Mutations in a minibinder against a Roadblock/LAMTOR2 domain protein

The site on this Roadblock/LAMTOR2 domain-containing protein from Methanoregulaceae poses a mixed chemical problem. An exposed strand offers backbone hydrogen bonds, but a binder that pairs with it must also accommodate the acidic, basic and hydrophobic side chains crowded around it.

Target sequence: MLKNELKRLFSLEGVKMVLVIDPEGRVHDEMGASNIEGEQLAAVVSFVMAESRAMATRLGQEQISMVFVEFRELALVSVPLQEAYFLVVITHAGANIGQISYELKKYQDISSGYT

Starting binder: MEEVGVFERDLPDEEAFEEVRREFARLVRRIAEEYGVDYYLQVLRDDGNRMVARVYVDASDDELEELRRALARAFRRAIRRVRRRRRDDDDDDD

Modelled complex:
Amino acid sequence: MLKNELKRLFSLEGVKMVLVIDPEGRVHDEMGASNIEGEQLAAVVSFVMAESRAMATRLGQEQISMVFVEFRELALVSVPLQEAYFLVVITHAGANIGQISYELKKYQDISSGYT
Amino acid sequence: MEEVGVFERDLPDEEAFEEVRREFARLVRRIAEEYGVDYYLQVLRDDGNRMVARVYVDASDDELEELRRALARAFRRAIRRVRRRRRDDDDDDD
Repeated sequence: MLKNELKRLFSLEGVKMVLVIDPEGRVHDEMGASNIEGEQLAAVVSFVMAESRAMATRLGQEQISMVFVEFRELALVSVPLQEAYFLVVITHAGANIGQISYELKKYQDISSGYT
Repeated sequence: MEEVGVFERDLPDEEAFEEVRREFARLVRRIAEEYGVDYYLQVLRDDGNRMVARVYVDASDDELEELRRALARAFRRAIRRVRRRRRDDDDDDD
């Protein structure tokens, strides 16, 4: 069950939203406390993840580990999951990215509830 | 978080499925904001285009029944809005 894992991530300090996005760019899971419209982000993040995979291939890498984007007030961290899903966390810019990254990486090697 | 409802509906095609999903997600976020609660929305696609939407909230026990009713109304509203838009676009009445 993915719910408990998402709740753990959402409970980290500074996290405003957690999304699981399917291979077609649709929001499968959305957990939030703010009025951030996750579906607006899903298609854009899917494109970024696809282009990042293409970049990884050109650099001779089998997979990307993580995409991190920092804005003035927010940050976004995205990691690939099994079956071409991916996990996105949106935080305040001052959040502990190291902690968040560490927690996100636990899920890259673990089969999602979708497989 | 406590599960407040599971909302299911057979939808006619993938376009309708995605429109209902977007409308329902928008209404869920609005309702959660009104009540000041955290929410978790999971949307699954069963065989064909059957939607199964599960909603959880982090709310007090005395708010759960009201939220359940509000979310049920929101789900029906989302479906009605999408059906109305598609009927207007199609213009194949009767």

All structures and effects described here are computed predictions, and no binding has been measured.

In the starting design, Y39, L41 and V43 of binder strand 2 pair with the backbone of target G32, E30 and H28. Binder helix 1 faces charged target loops. Each mutant is made from the running best and compared with it, and mutations carry forward only where stated.

V to Q at position 43 leaves predicted affinity about the same. Both residues make the backbone hydrogen bond to target H28, which suggests that the pairing does not require valine's hydrophobic side chain.

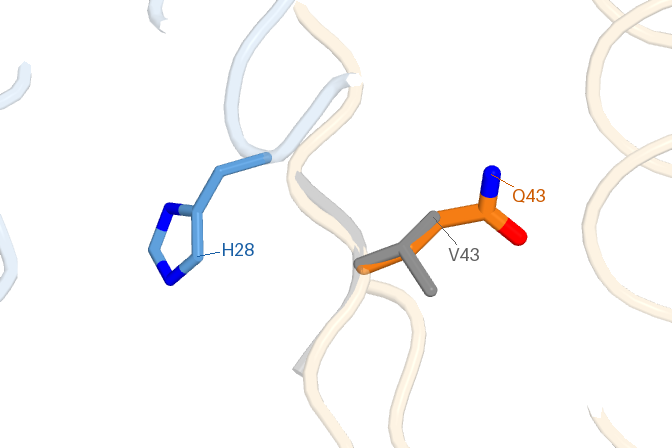
V to Q at position 43 beside target H28, with the old side chain gray, the new one orange and target residues blue. These views use one predicted model apiece and draw its polar contacts as dashes; the text counts only contacts that most of the models share.

Y to R at position 40 with L to A at position 41 is predicted to bind far worse. The mutant cannot be placed reliably on the target. Binder Y40 had touched target K3, L6, D29 and M31, and arginine may be a poor substitute beside that lysine, but the two strand mutations cannot be separated.

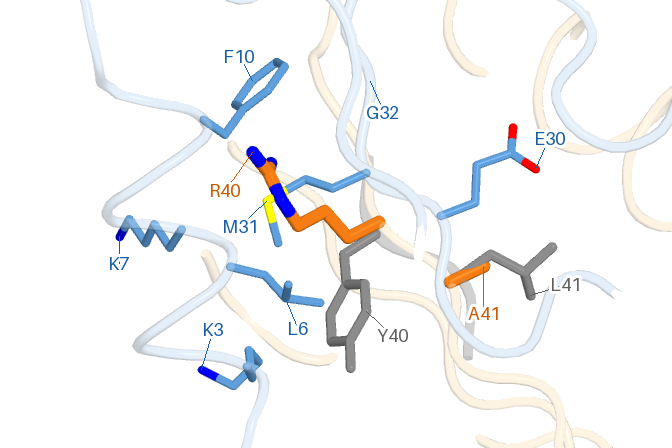
Y to R at position 40 and L to A at position 41, laid onto the earlier pose near target K3, L6, E30 and M31.

L to P at position 41 makes predicted affinity fall sharply, and no dependable binding mode remains. Proline lacks an amide hydrogen and distorts strands, so it probably disrupts the backbone pairing with target E30.

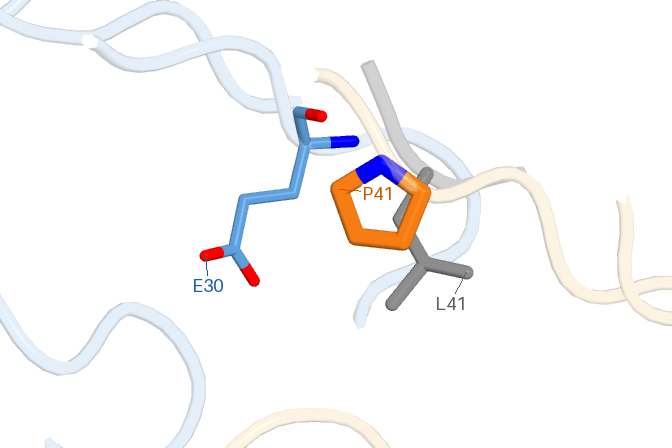
L to P at position 41, laid onto the earlier pose beside target E30.

L to M at position 44 has little effect on predicted binding. This strand residue leaves target H28 for the terminal T115, while binder R21 gains a hydrogen bond to the backbone of target V27. The gains and the loss may balance.

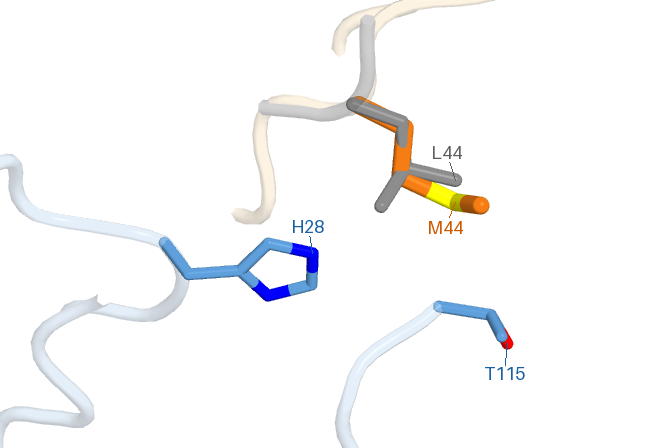
L to M at position 44, with target H28 and T115.

Together, R to A at position 22, D to V at position 38 and Y to S at position 40 are predicted to impair binding. In helix 1, A22 hardly reaches target E39, against which arginine had rested. Loop residue 38 still touches target F10. S40 keeps target M31 but loses K3, L6 and D29, so removing the ring is a plausible, though unisolated, cause.

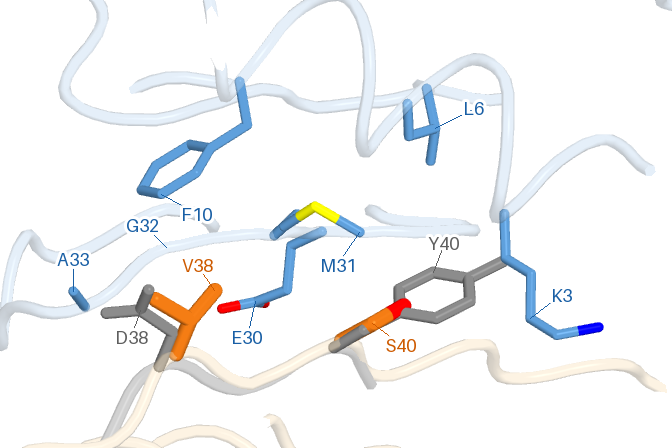
Y to S at position 40 and D to V at position 38, with target K3, L6, F10 and M31.

With R to F at position 21, predicted affinity falls. This helix 1 arginine had only grazed target R26, V27 and E39, whereas phenylalanine meets target F68 and I97 in a shifted pose. Binder R29 loses contacts with target E37 and E39, suggesting that the new hydrophobic contact comes at the expense of the original arrangement.

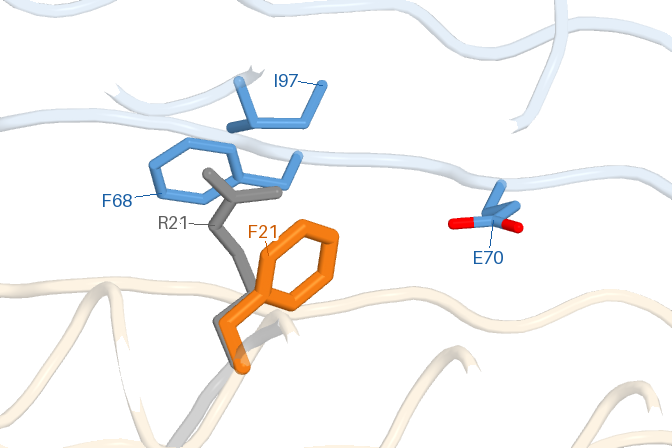
R to F at position 21 near target F68, E70 and I97, with the old binder laid onto the new pose.

R to E at position 29 plus L to E at position 41 is predicted to impair binding severely, leaving the binder's placement uncertain. R29, in helix 1, had formed salt bridges with target E30 and E39. Both new carboxylates would face this acidic region, making repulsion a likely explanation.

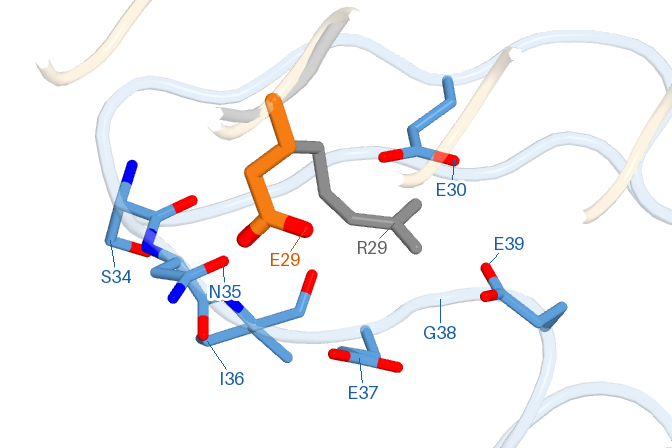
R to E at position 29, laid onto the earlier pose near target E30, E37 and E39.

The mutant with L to N at position 41 and Y to E at position 56 is predicted to bind better and becomes the running best. N41 preserves the backbone bond to target E30. In strand 3, E56 replaces tyrosine's packing against target K3 with salt bridges to K3 and K7. Charge pairing may explain the gain, although neither mutation is tested alone.

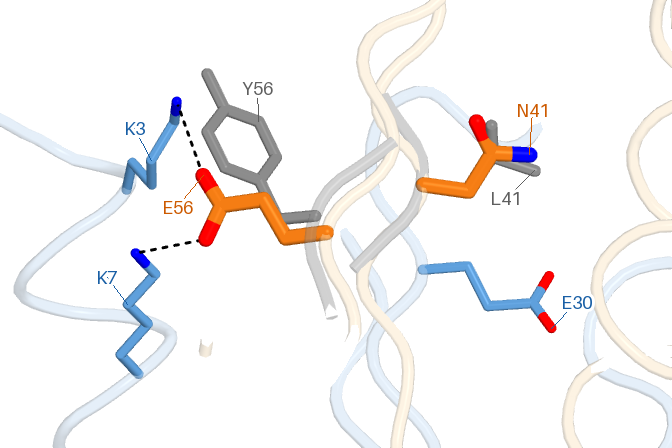
L to N at position 41 and Y to E at position 56, with target K3, K7 and E30.

E to D at position 18 raises predicted affinity and is carried forward. The shorter helix 1 side chain gives up packing against target R26 but keeps the salt bridge, and no longer lies close to target E39. It appears to retain an attraction while shedding a repulsion.

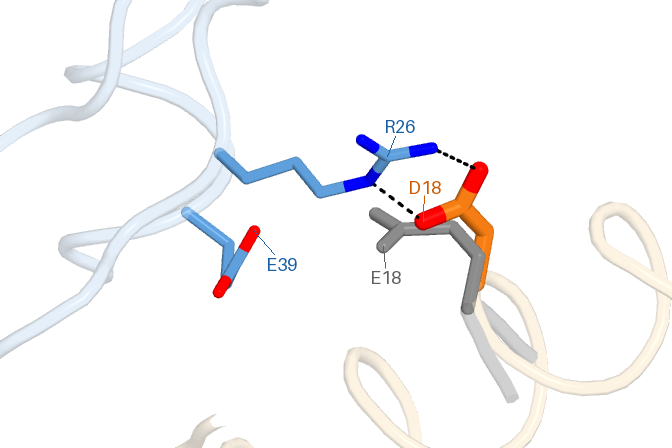
E to D at position 18, with target R26 and E39.

F to L at position 17 with Y to F at position 39 is predicted to bind much worse. Helix residue 17 loses its faint contact with target R26. The binder shifts, and F39 bonds to the backbone of target S34 instead of G32. The tyrosine hydroxyl, hydrogen-bonded to target E30, may have helped hold the strands in register, though the mutation at 17 could also contribute.

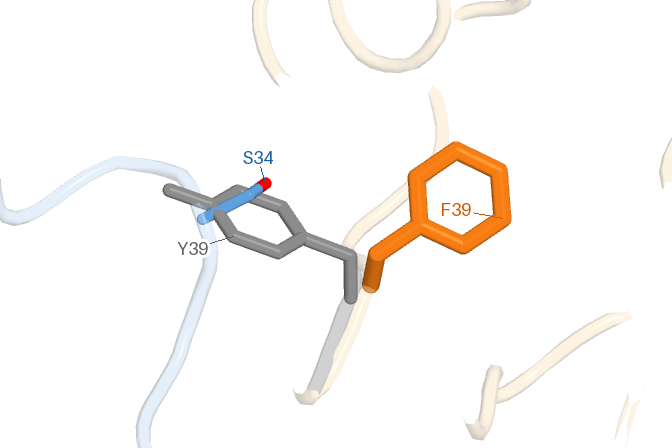
Y to F at position 39 near target S34, with the old binder laid onto the new pose.

Combining Y to F at position 40, Q to R at position 42 and L to I at position 71 lowers predicted affinity. F40 keeps its packing but loses the hydrogen bond to target D29, while R42 turns its own hydrogen bond with D29 into a salt bridge. Binder E56 loses its bridge to target K7. Residue 71, in helix 2, has no persistent target contact before or after. These contacts do not clearly explain the decline.

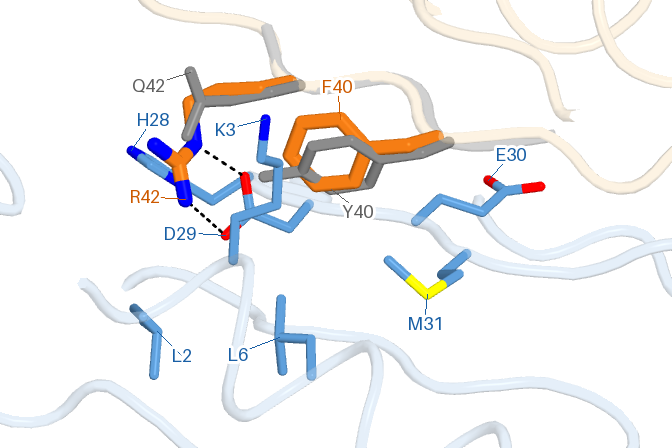
Y to F at position 40 and Q to R at position 42, with target K3, H28, D29 and M31.

For F to D at position 17, R to E at position 29 and D to N at position 38, predicted affinity falls steeply. No reliable complex emerges. Charge reversal at 29 again puts an acid among acids, this time where arginine had bridged to target E37, but the mutations near target R26 and F10 may share the blame.

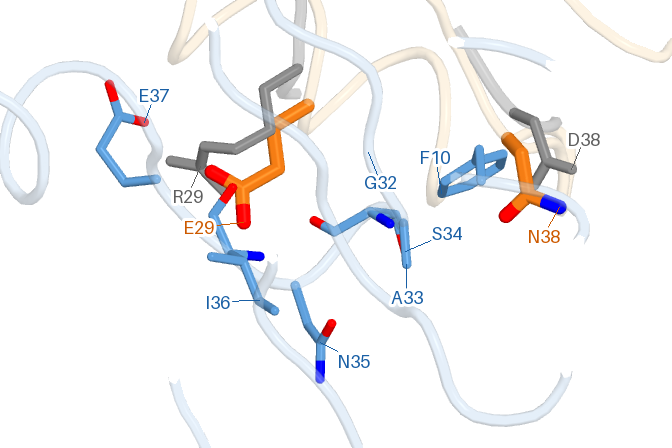
R to E at position 29 and D to N at position 38, with target F10, I36 and E37.

D to V at position 38, Y to F at position 40 and Q to R at position 42 are together predicted to improve binding, and all three join the running best. V38 offers target F10 a hydrophobic neighbor in place of a charge, F40 lies against target K3, D29 and M31, and R42 bridges to D29. Binder R29 gains a hydrogen bond to the backbone of target I36, and binder Y39 reaches target A33. The same mutations at 40 and 42 fared worse alongside I71, so the difference points to V38, to retaining L71, or to both.

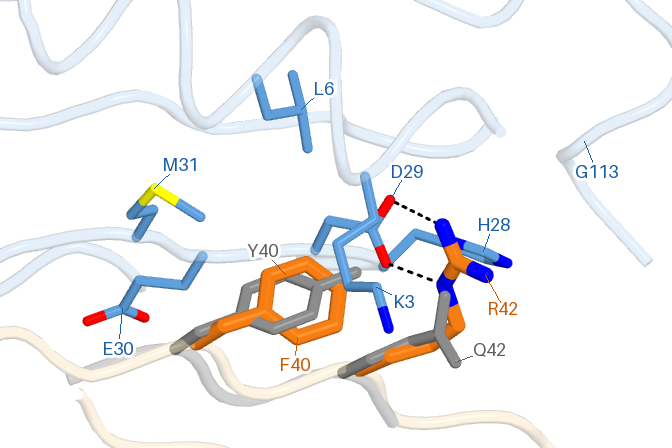
Y to F at position 40 and Q to R at position 42, with target K3, H28, D29 and M31.

V to H at position 38 is predicted to impair binding greatly. Histidine still touches target F10 and adds A33, but binder Y39 loses A33 and binder R29 loses its packing with target E30. A larger, more polar residue in this loop may unsettle nearby contacts.

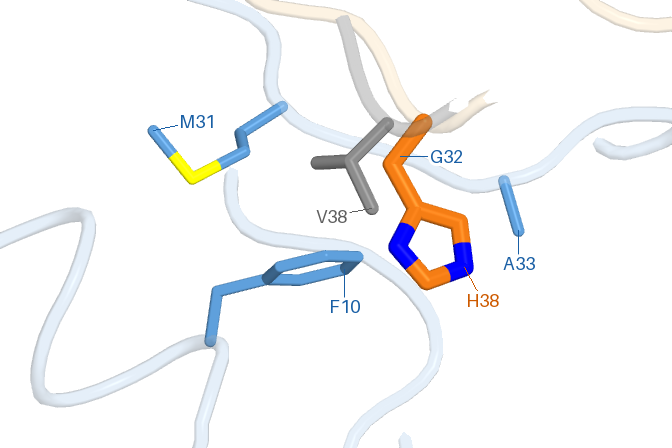
V to H at position 38, with target F10, M31, G32 and A33.

The mutant carrying R to Q at position 26, V to F at position 38 and F to Y at position 40 is predicted to bind far worse. Binder helix residue 26 loses a marginal contact with target E37. Y40 regains its hydrogen bond to target D29, while binder R42 loses its salt bridge there. Like histidine, F38 contacts target F10 and A33 as binder Y39 loses A33, which suggests that bulk at 38 is part of the problem.

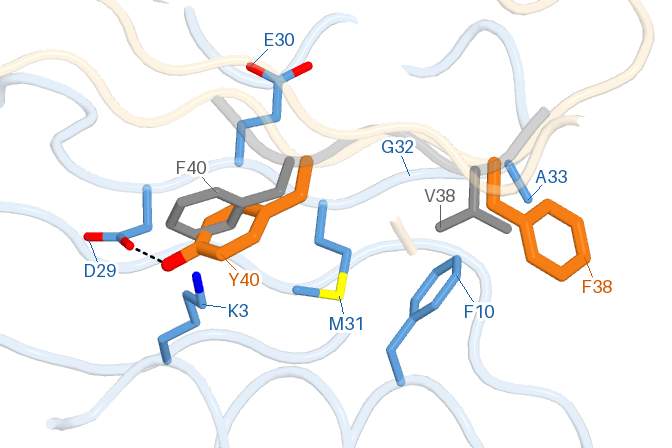
F to Y at position 40 and V to F at position 38, with target K3, F10, D29 and A33.

R to S at position 29, V to T at position 37 and V to N at position 43 bring a large fall in predicted affinity. Serine loses arginine's salt bridges to target E30 and E37 and its bond to the I36 backbone. Loop residue 37 still only skims target G32 and A33, and N43 loses the backbone bond to target H28. The losses at either 29 or 43 could be responsible.

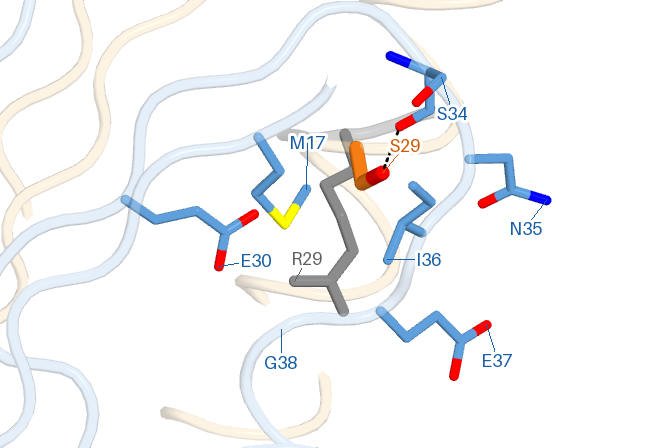
R to S at position 29, with target E30, I36 and E37.

The overall best design carries D18, V38, F40, N41, R42 and E56, and is predicted to bind far better than the starting binder.

Final binder: MEEVGVFERDLPDEEAFDEVRREFARLVRRIAEEYGVVYFNRVLRDDGNRMVARVEVDASDDELEELRRALARAFRRAIRRVRRRRRDDDDDDD

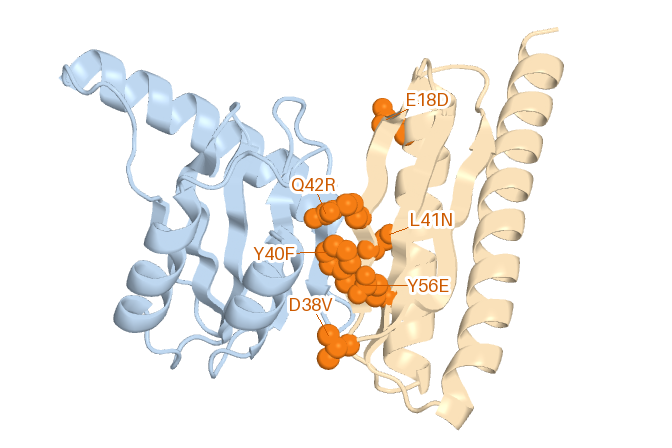
The final complex, with the target pale blue, the binder pale orange and side chains that differ from the start as orange spheres.

The predictions favor a binder whose positions 39, 41 and 43 pair with the backbone of target G32, E30 and H28. Along that strand, the preferred combination has tyrosine at 39 to reach target E30, an aromatic ring at 40 against target K3 and M31, and arginine at 42 beside target D29. A small hydrophobic residue at 38 suits target F10. Around the strand, the predictions favor complementary charges: arginine at 29 for target E30 and E37, a short acid at 18 for target R26, and an acid at 56 for target K3. Single mutations argue against proline at 41, phenylalanine at 21 and histidine at 38. Less certainly, because other mutations accompany them, the predictions also disfavor replacing R29, removing the hydroxyl at 39 or the ring at 40, and placing phenylalanine at 38.